Designing a minibinder against a Pseudomonas DUF4440 domain-containing protein

The binder covers a surface of this Pseudomonas DUF4440 domain-containing protein where strands, loops and a helix meet, presenting a mixture of hydrophobic, polar and charged side chains.

Target sequence: MTCAYRREIHHAHVAIRDWLAGDSRADALDALMARFAEDFSMVTPHGVVLDKTALGELFRSKGGTRPGLRIEIDGESLLASGVDGATLAYREIQSDAAGRSERLSTVVLHRDDEGRLYWRHLQETFCG

Starting binder, 76 residues: SLAREYALAAYGASVAEARRIIARYLRRAERVVARDGRRNGPDLARLARFMLHFLRRNPGEPELLRRAEEVLRRVR

Structure prediction before any mutation:
Amino acid sequence: MTCAYRREIHHAHVAIRDWLAGDSRADALDALMARFAEDFSMVTPHGVVLDKTALGELFRSKGGTRPGLRIEIDGESLLASGVDGATLAYREIQSDAAGRSERLSTVVLHRDDEGRLYWRHLQETFCG
Amino acid sequence: SLAREYALAAYGASVAEARRIIARYLRRAERVVARDGRRNGPDLARLARFMLHFLRRNPGEPELLRRAEEVLRRVR
């Protein structure tokens, strides 16, 4: 159970990295967005609230703009879990030739009756 | 809100793109400060703090850094 949540967090960030770096197929954005619940919401490190539609528009505008991007995920911690999903905390490190950023994130993952995982809510905070 | 516009534009941006976005938003902030001092002060302060957070972690633009610090000083 915890392994599936950890895997989803890692696989989603591989997909995000590939899209932003321009290393993905033409239809990759649709598959990436399918990972998010229809009622998804997030708070960015700047405190901006986005829904699924706004996130999709943002990814579309940024596709291919980050060649050489690396994303590393570590520090996953299970905060709560049940039959319907889990809440996890983790650290995300993004880097390329020109710079690096680090954020701490909390994700709420929803699990459907078939065991499929969907991102329900994401909170991100820049490390100081 | 200029801070919100910046935050949306900069989310997911490369370092090079973020620097261009910062230059654009600094110019807009400087015009507002010059025209109407402390009007929109809280929004301009938040904008400046976002840009400073980036510029301090991604050195190489000392002029942008100085300008962002001046905007914050003027509106605080």

All structures and effects on binding described here are computed, and none has been measured. Each variant is made from the reference, meaning the best design so far, and compared with it. Edits carry forward only when a variant becomes the new reference.

1. Problem: What does V15→I do in the binder's second helix? Solution: Predicted binding is about the same, so the starting design remains the reference. Isoleucine rests against target A98 and G99 just as valine does, and its extra carbon finds no new partner.

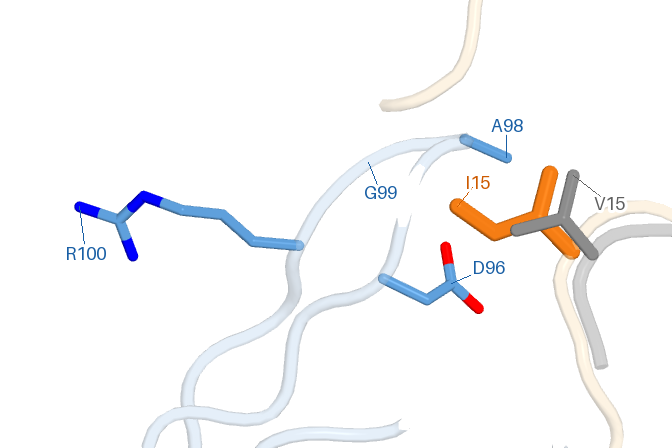
V15→I beside target D96, A98, G99 and R100, with the old side chain gray, the new one orange and target residues blue. Throughout, dashed lines are the polar contacts of just the one model drawn; the discussion ignores those that don't recur across predictions.

2. Problem: How does the binder fare with R4→A in its first helix and R57→L in its third? Solution: It is expected to be a much weaker binder. In the reference, binder R4 grazes target V48 and V49, and binder R57 lies near the similarly charged target R100. Removing that repulsion might seem helpful, but the variant cannot be placed reliably on the target, and neither edit can be blamed alone.

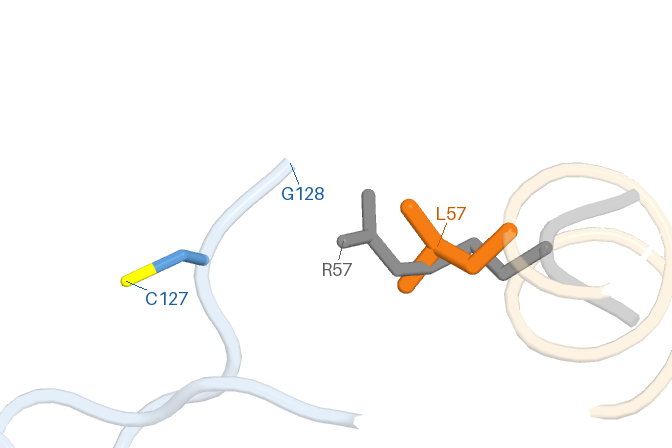
R57→L with target C127 and G128.

3. Problem: What follows from adding a hydroxyl with F50→Y in the third helix? Solution: Predicted binding is weaker. Both rings lie against target H46, and tyrosine adds a hydrogen bond to its backbone. That bond may not repay the cost of taking the hydroxyl out of water.

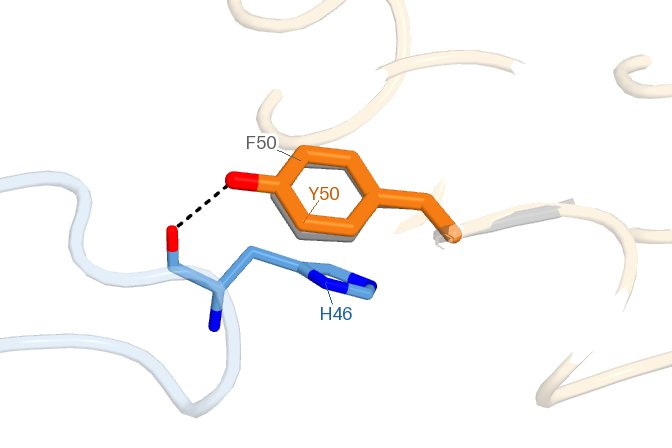
F50→Y with target H46.

4. Problem: How does L8→Y in the first helix affect the complex? Solution: The edit is predicted to destabilize it. Leucine contacts target V48, while tyrosine reaches target L50 as well. Both partners are hydrophobic, so they may be poor neighbors for a polar hydroxyl.

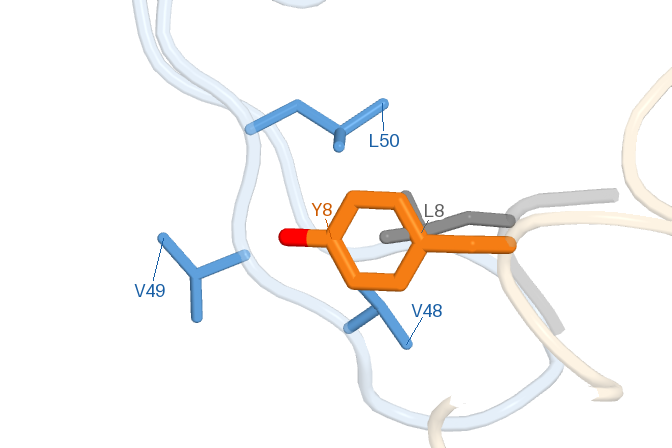
L8→Y with target V48, V49 and L50.

5. Problem: What happens when E17→Y trades a charge for a ring in the second helix? Solution: Predicted binding is much weaker. Glutamate forms a salt bridge with target K62, which neutral tyrosine cannot reproduce, and no dependable bound arrangement emerges. The charge pair probably helps position the binder.

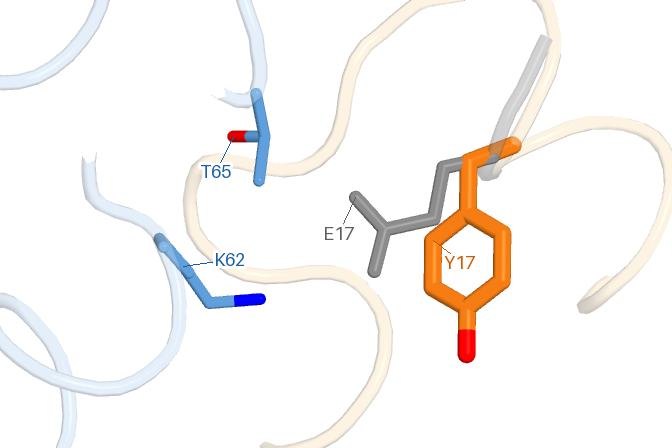
E17→Y with target K62 and T65.

6. Problem: What is the effect of A10→V in the first helix? Solution: The edit is predicted to stabilize the complex, and this variant becomes the reference. Alanine has no consistent target contact, whereas valine brushes target H46. Binder Y11 also gains contact with target M42, and binder R57 is no longer close to target R100, so the benefit may be largely indirect.

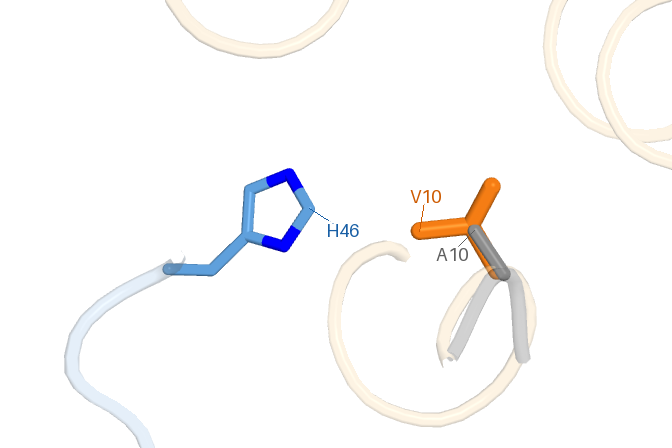
A10→V with target H46.

7. Problem: Does A9→L, also in the first helix, make a difference? Solution: Predicted binding is essentially unchanged, and alanine stays. Either residue forms a hydrogen bond to target K62 through its backbone, and the larger side chain adds no contact.

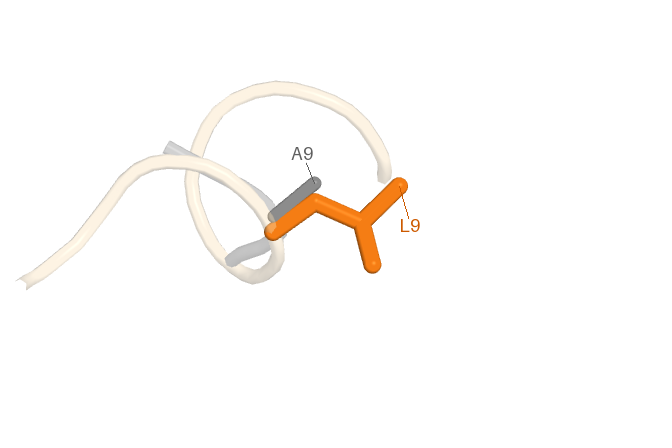
A9→L, with no target residue near enough to be drawn.

8. Problem: What comes of A7→T in the same helix? Solution: The variant is expected to be a far weaker binder. Alanine sits against target H46, but with threonine the binder has no convincing placement. The space may be too tight for a branched, polar side chain.

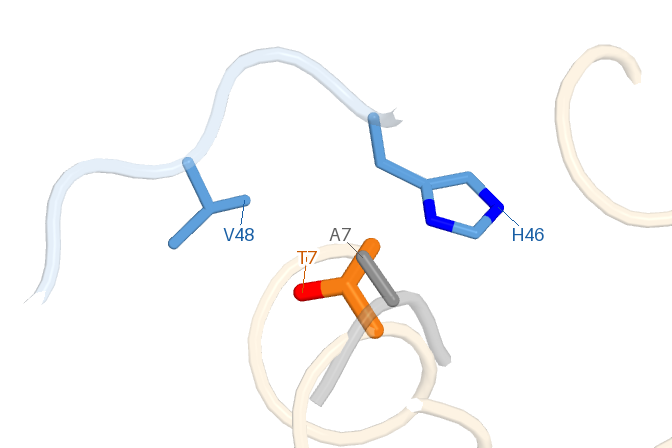
A7→T with target H46 and V48.

9. Problem: How does F50→Q in the third helix compare with the reference? Solution: It is predicted to destabilize the complex greatly. Glutamine still meets target H46, but binder R46 loses its hydrogen bond to that histidine's backbone. Together with the tyrosine result, this suggests that the site prefers a wholly nonpolar ring.

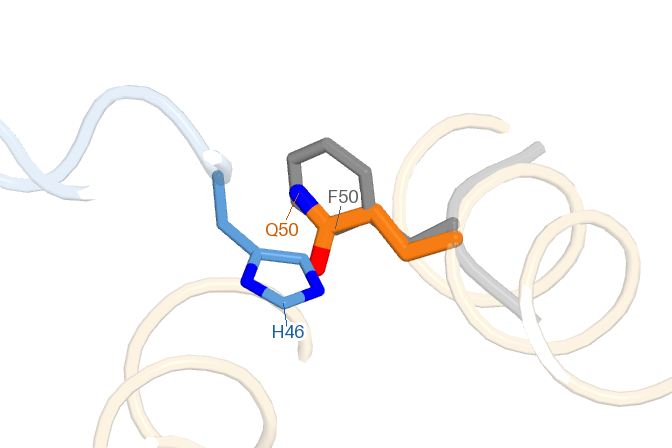
F50→Q with target H46.

10. Problem: What does A13→Q do in the loop between the binder's first two helices? Solution: Predicted binding is far weaker. Alanine lightly touches target K62 and R66, and glutamine extends this to target T65. Binder Y11 gains a backbone hydrogen bond to target K62 but leaves target M42, while binder E17 loses its salt bridge. The longer side chain seems to disturb its neighbors' interactions.

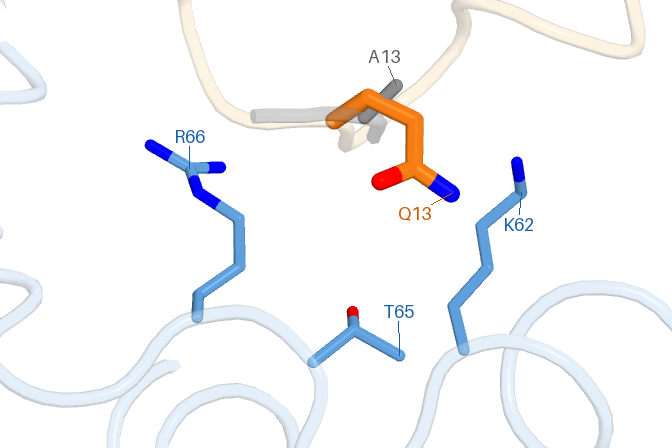
A13→Q with target K62, T65 and R66.

11. Problem: What results from placing an acid in the third helix with H53→E? Solution: The variant is expected to bind about equally well, so histidine stays. Histidine leans on target F126, while glutamate finds no lasting partner. That ring contact appears dispensable in this reference.

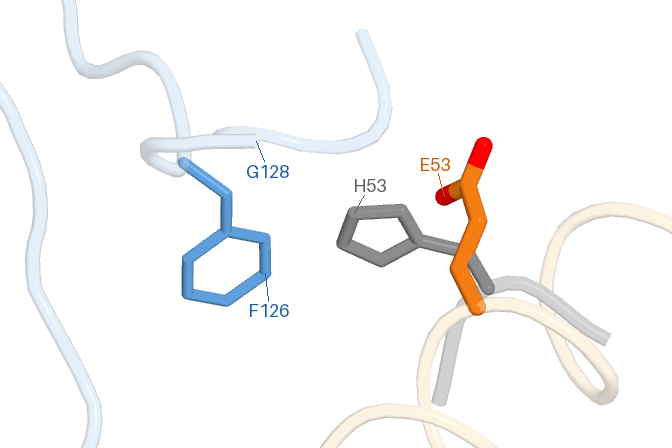
H53→E with target F126 and G128.

12. Problem: How does V15→P, at the start of the second helix, turn out? Solution: Predicted binding is stronger, and the edit joins A10→V in the new reference. Valine here contacts only target A98, whereas proline fits against target D96, A98 and G99. Binder R19 also gains a hydrogen bond to the backbone of target A98. Proline often suits a helix's first turn, and its rigid ring may steady this one against the target.

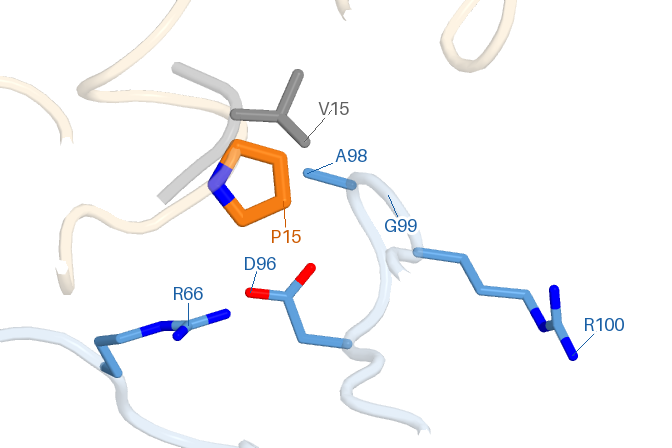
V15→P with target R66, D96, A98, G99 and R100.

13. Problem: What does L8→F change in the first helix? Solution: Predicted binding stays about level, and leucine is retained. Phenylalanine keeps the contact with target V48 and adds target L50, as tyrosine does. Although the reference has changed since variant 4, the comparison points to tyrosine's hydroxyl as the likely liability there.

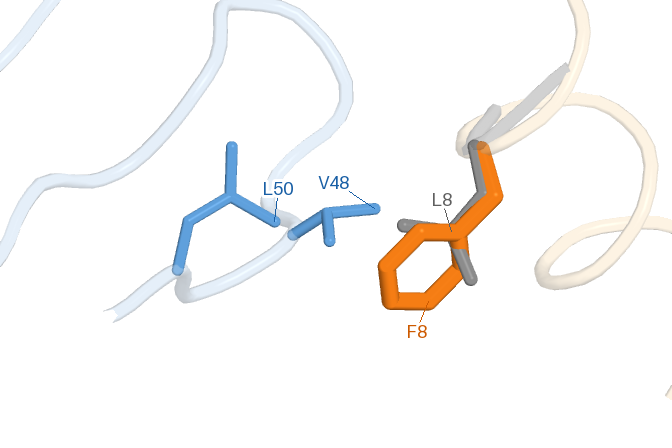
L8→F with target V48 and L50.

14. Problem: What is the outcome of N58→Y in the loop after the third helix? Solution: A much weaker binder is expected. Asparagine skims target A98, G99 and R100, while tyrosine presses against G99 and R100 and forms a hydrogen bond to the latter's backbone. Meanwhile, binder Y11 loses packing against target L50, L58 and E124. Bulk at this edge may pry the binder away from more valuable contacts.

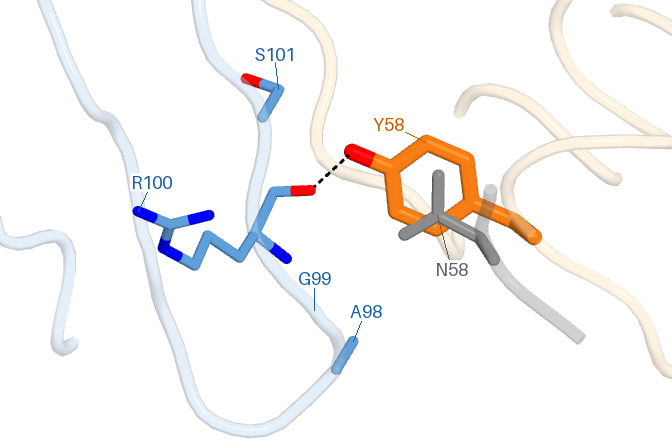
N58→Y with target A98, G99, R100 and S101.

15. Problem: What happens with Y11→F and G12→L together in the loop after the first helix? Solution: The pair is predicted to stabilize the complex, and both edits enter the reference. Binder F11 gives up tyrosine's contact with target P45 and its packing and hydrogen bond with target E124, but keeps target M42, T44, L50 and L58 and adds L55. Where glycine only grazes target K62 and R66, binder L12 nestles against target L58, F59 and K62. Binder H53 also gains a hydrogen bond to the backbone of target C127. Better coverage of the hydrophobic patch is a plausible cause, though the edits' contributions cannot be separated.

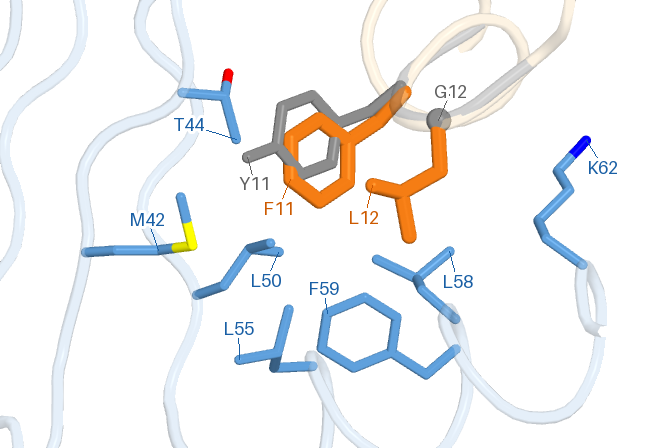
Y11→F and G12→L with target M42, T44, L50, L55, L58, F59 and K62.

16. Problem: How do F11→W and L12→Y fare in that loop? Solution: Predicted binding is much weaker. Tryptophan exchanges target L50 for F59 and K62, and forms hydrogen bonds with target K62 and E124. Tyrosine abandons leucine's partners for target I16, L20, Q94 and R103, with hydrogen bonds to target R66 and E92. Binder P15, however, loses its hold on target D96, A98 and G99. The larger rings together seem to fit only at the expense of the second helix.

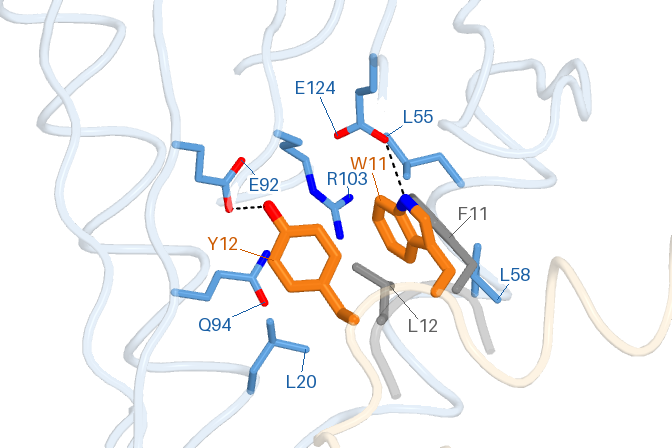
F11→W and L12→Y with target L20, L55, L58, E92, Q94, R103 and E124.

17. Problem: What does the single loop edit F11→A do? Solution: It is predicted to destabilize the complex severely. Alanine touches target V48 and L50 and makes a backbone hydrogen bond to target T44, but lacks the ring's contacts with target M42, L55 and L58. The binder shifts, and its A7, L8 and S14 part from target H46, V48 and R66, respectively. This suggests that the ring anchors the whole arrangement.

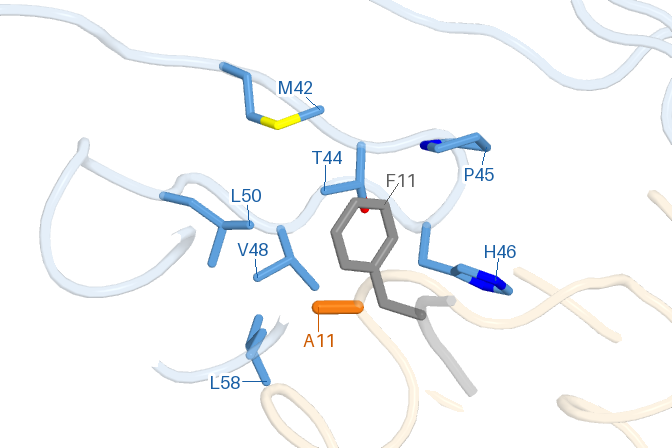
F11→A with target M42, T44, P45, H46, V48, L50 and L58.

18. Problem: What if A7→F adds a ring to the first helix while F50→S removes one from the third? Solution: This variant is expected to be a weaker binder. Both original residues lie against target H46. Binder F7 now contacts target H46 and V48, and binder S50 forms a hydrogen bond to that histidine. Elsewhere, binder F11 trades target L55 for P45, and binder R57 approaches the positive target R100. These changes may outweigh the gains, but neither edit is tested alone.

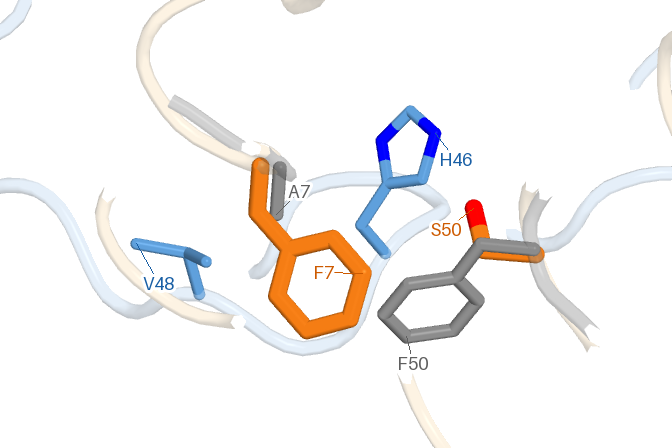
A7→F and F50→S with target H46 and V48.

19. Problem: How do P15→H and R19→L in the second helix affect the design? Solution: Predicted binding is weaker. Histidine keeps proline's partners, adds target R100, and forms hydrogen bonds to target D96 and the R100 backbone. Leucine loses arginine's hydrogen bond to the backbone of target A98 and makes no regular contact. The cost could come from that lost bond, from giving up proline's rigidity, or from both.

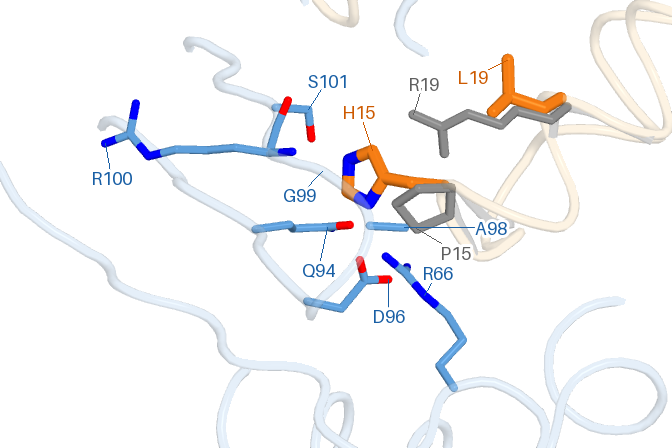
P15→H and R19→L with target R66, Q94, D96, A98, G99, R100 and S101.

The best design overall is variant 15, which carries A10→V, Y11→F, G12→L and V15→P. Its predicted binding is much stronger than that of the starting design, and its interface is modelled with confidence.

Final sequence: SLAREYALAVFLASPAEARRIIARYLRRAERVVARDGRRNGPDLARLARFMLHFLRRNPGEPELLRRAEEVLRRVR

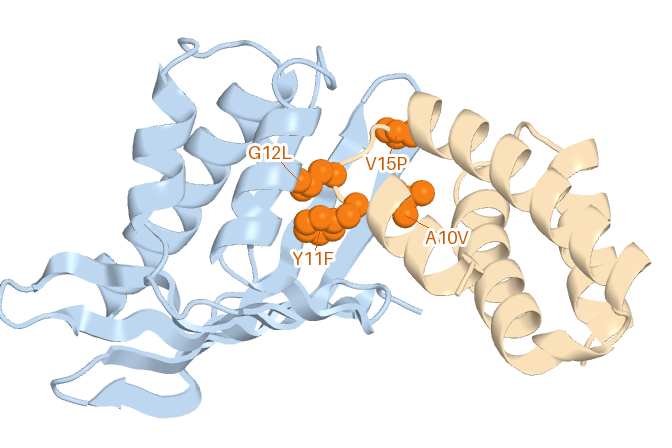
The whole final complex, with the target pale blue, the binder pale orange and the side chains that differ from the start as orange spheres.

The predictions favor a hydrophobic binder loop, with phenylalanine at position 11 against target M42, T44, L50, L55 and L58, and leucine at 12 against target L58, F59 and K62. Around target H46, they favor a small alanine at binder position 7, valine at 10 and a nonpolar ring at 50, while leucine or phenylalanine at 8 covers target V48. In the second helix, they favor proline at 15 against target D96, A98 and G99, glutamate at 17 to pair with target K62, and possibly arginine at 19 to reach the backbone of target A98. Binder positions 9 and 53 tolerate the replacements tried.

The predictions argue against polar side chains at binder positions 7, 8 and 50, added bulk at 13 or 58, removing the ring at 11, and enlarging 11 and 12 together. Several variants with weaker predicted binding gain hydrogen bonds, so a new contact is best judged by whether the hydrophobic anchor, the salt bridge and the fit of the second helix survive it.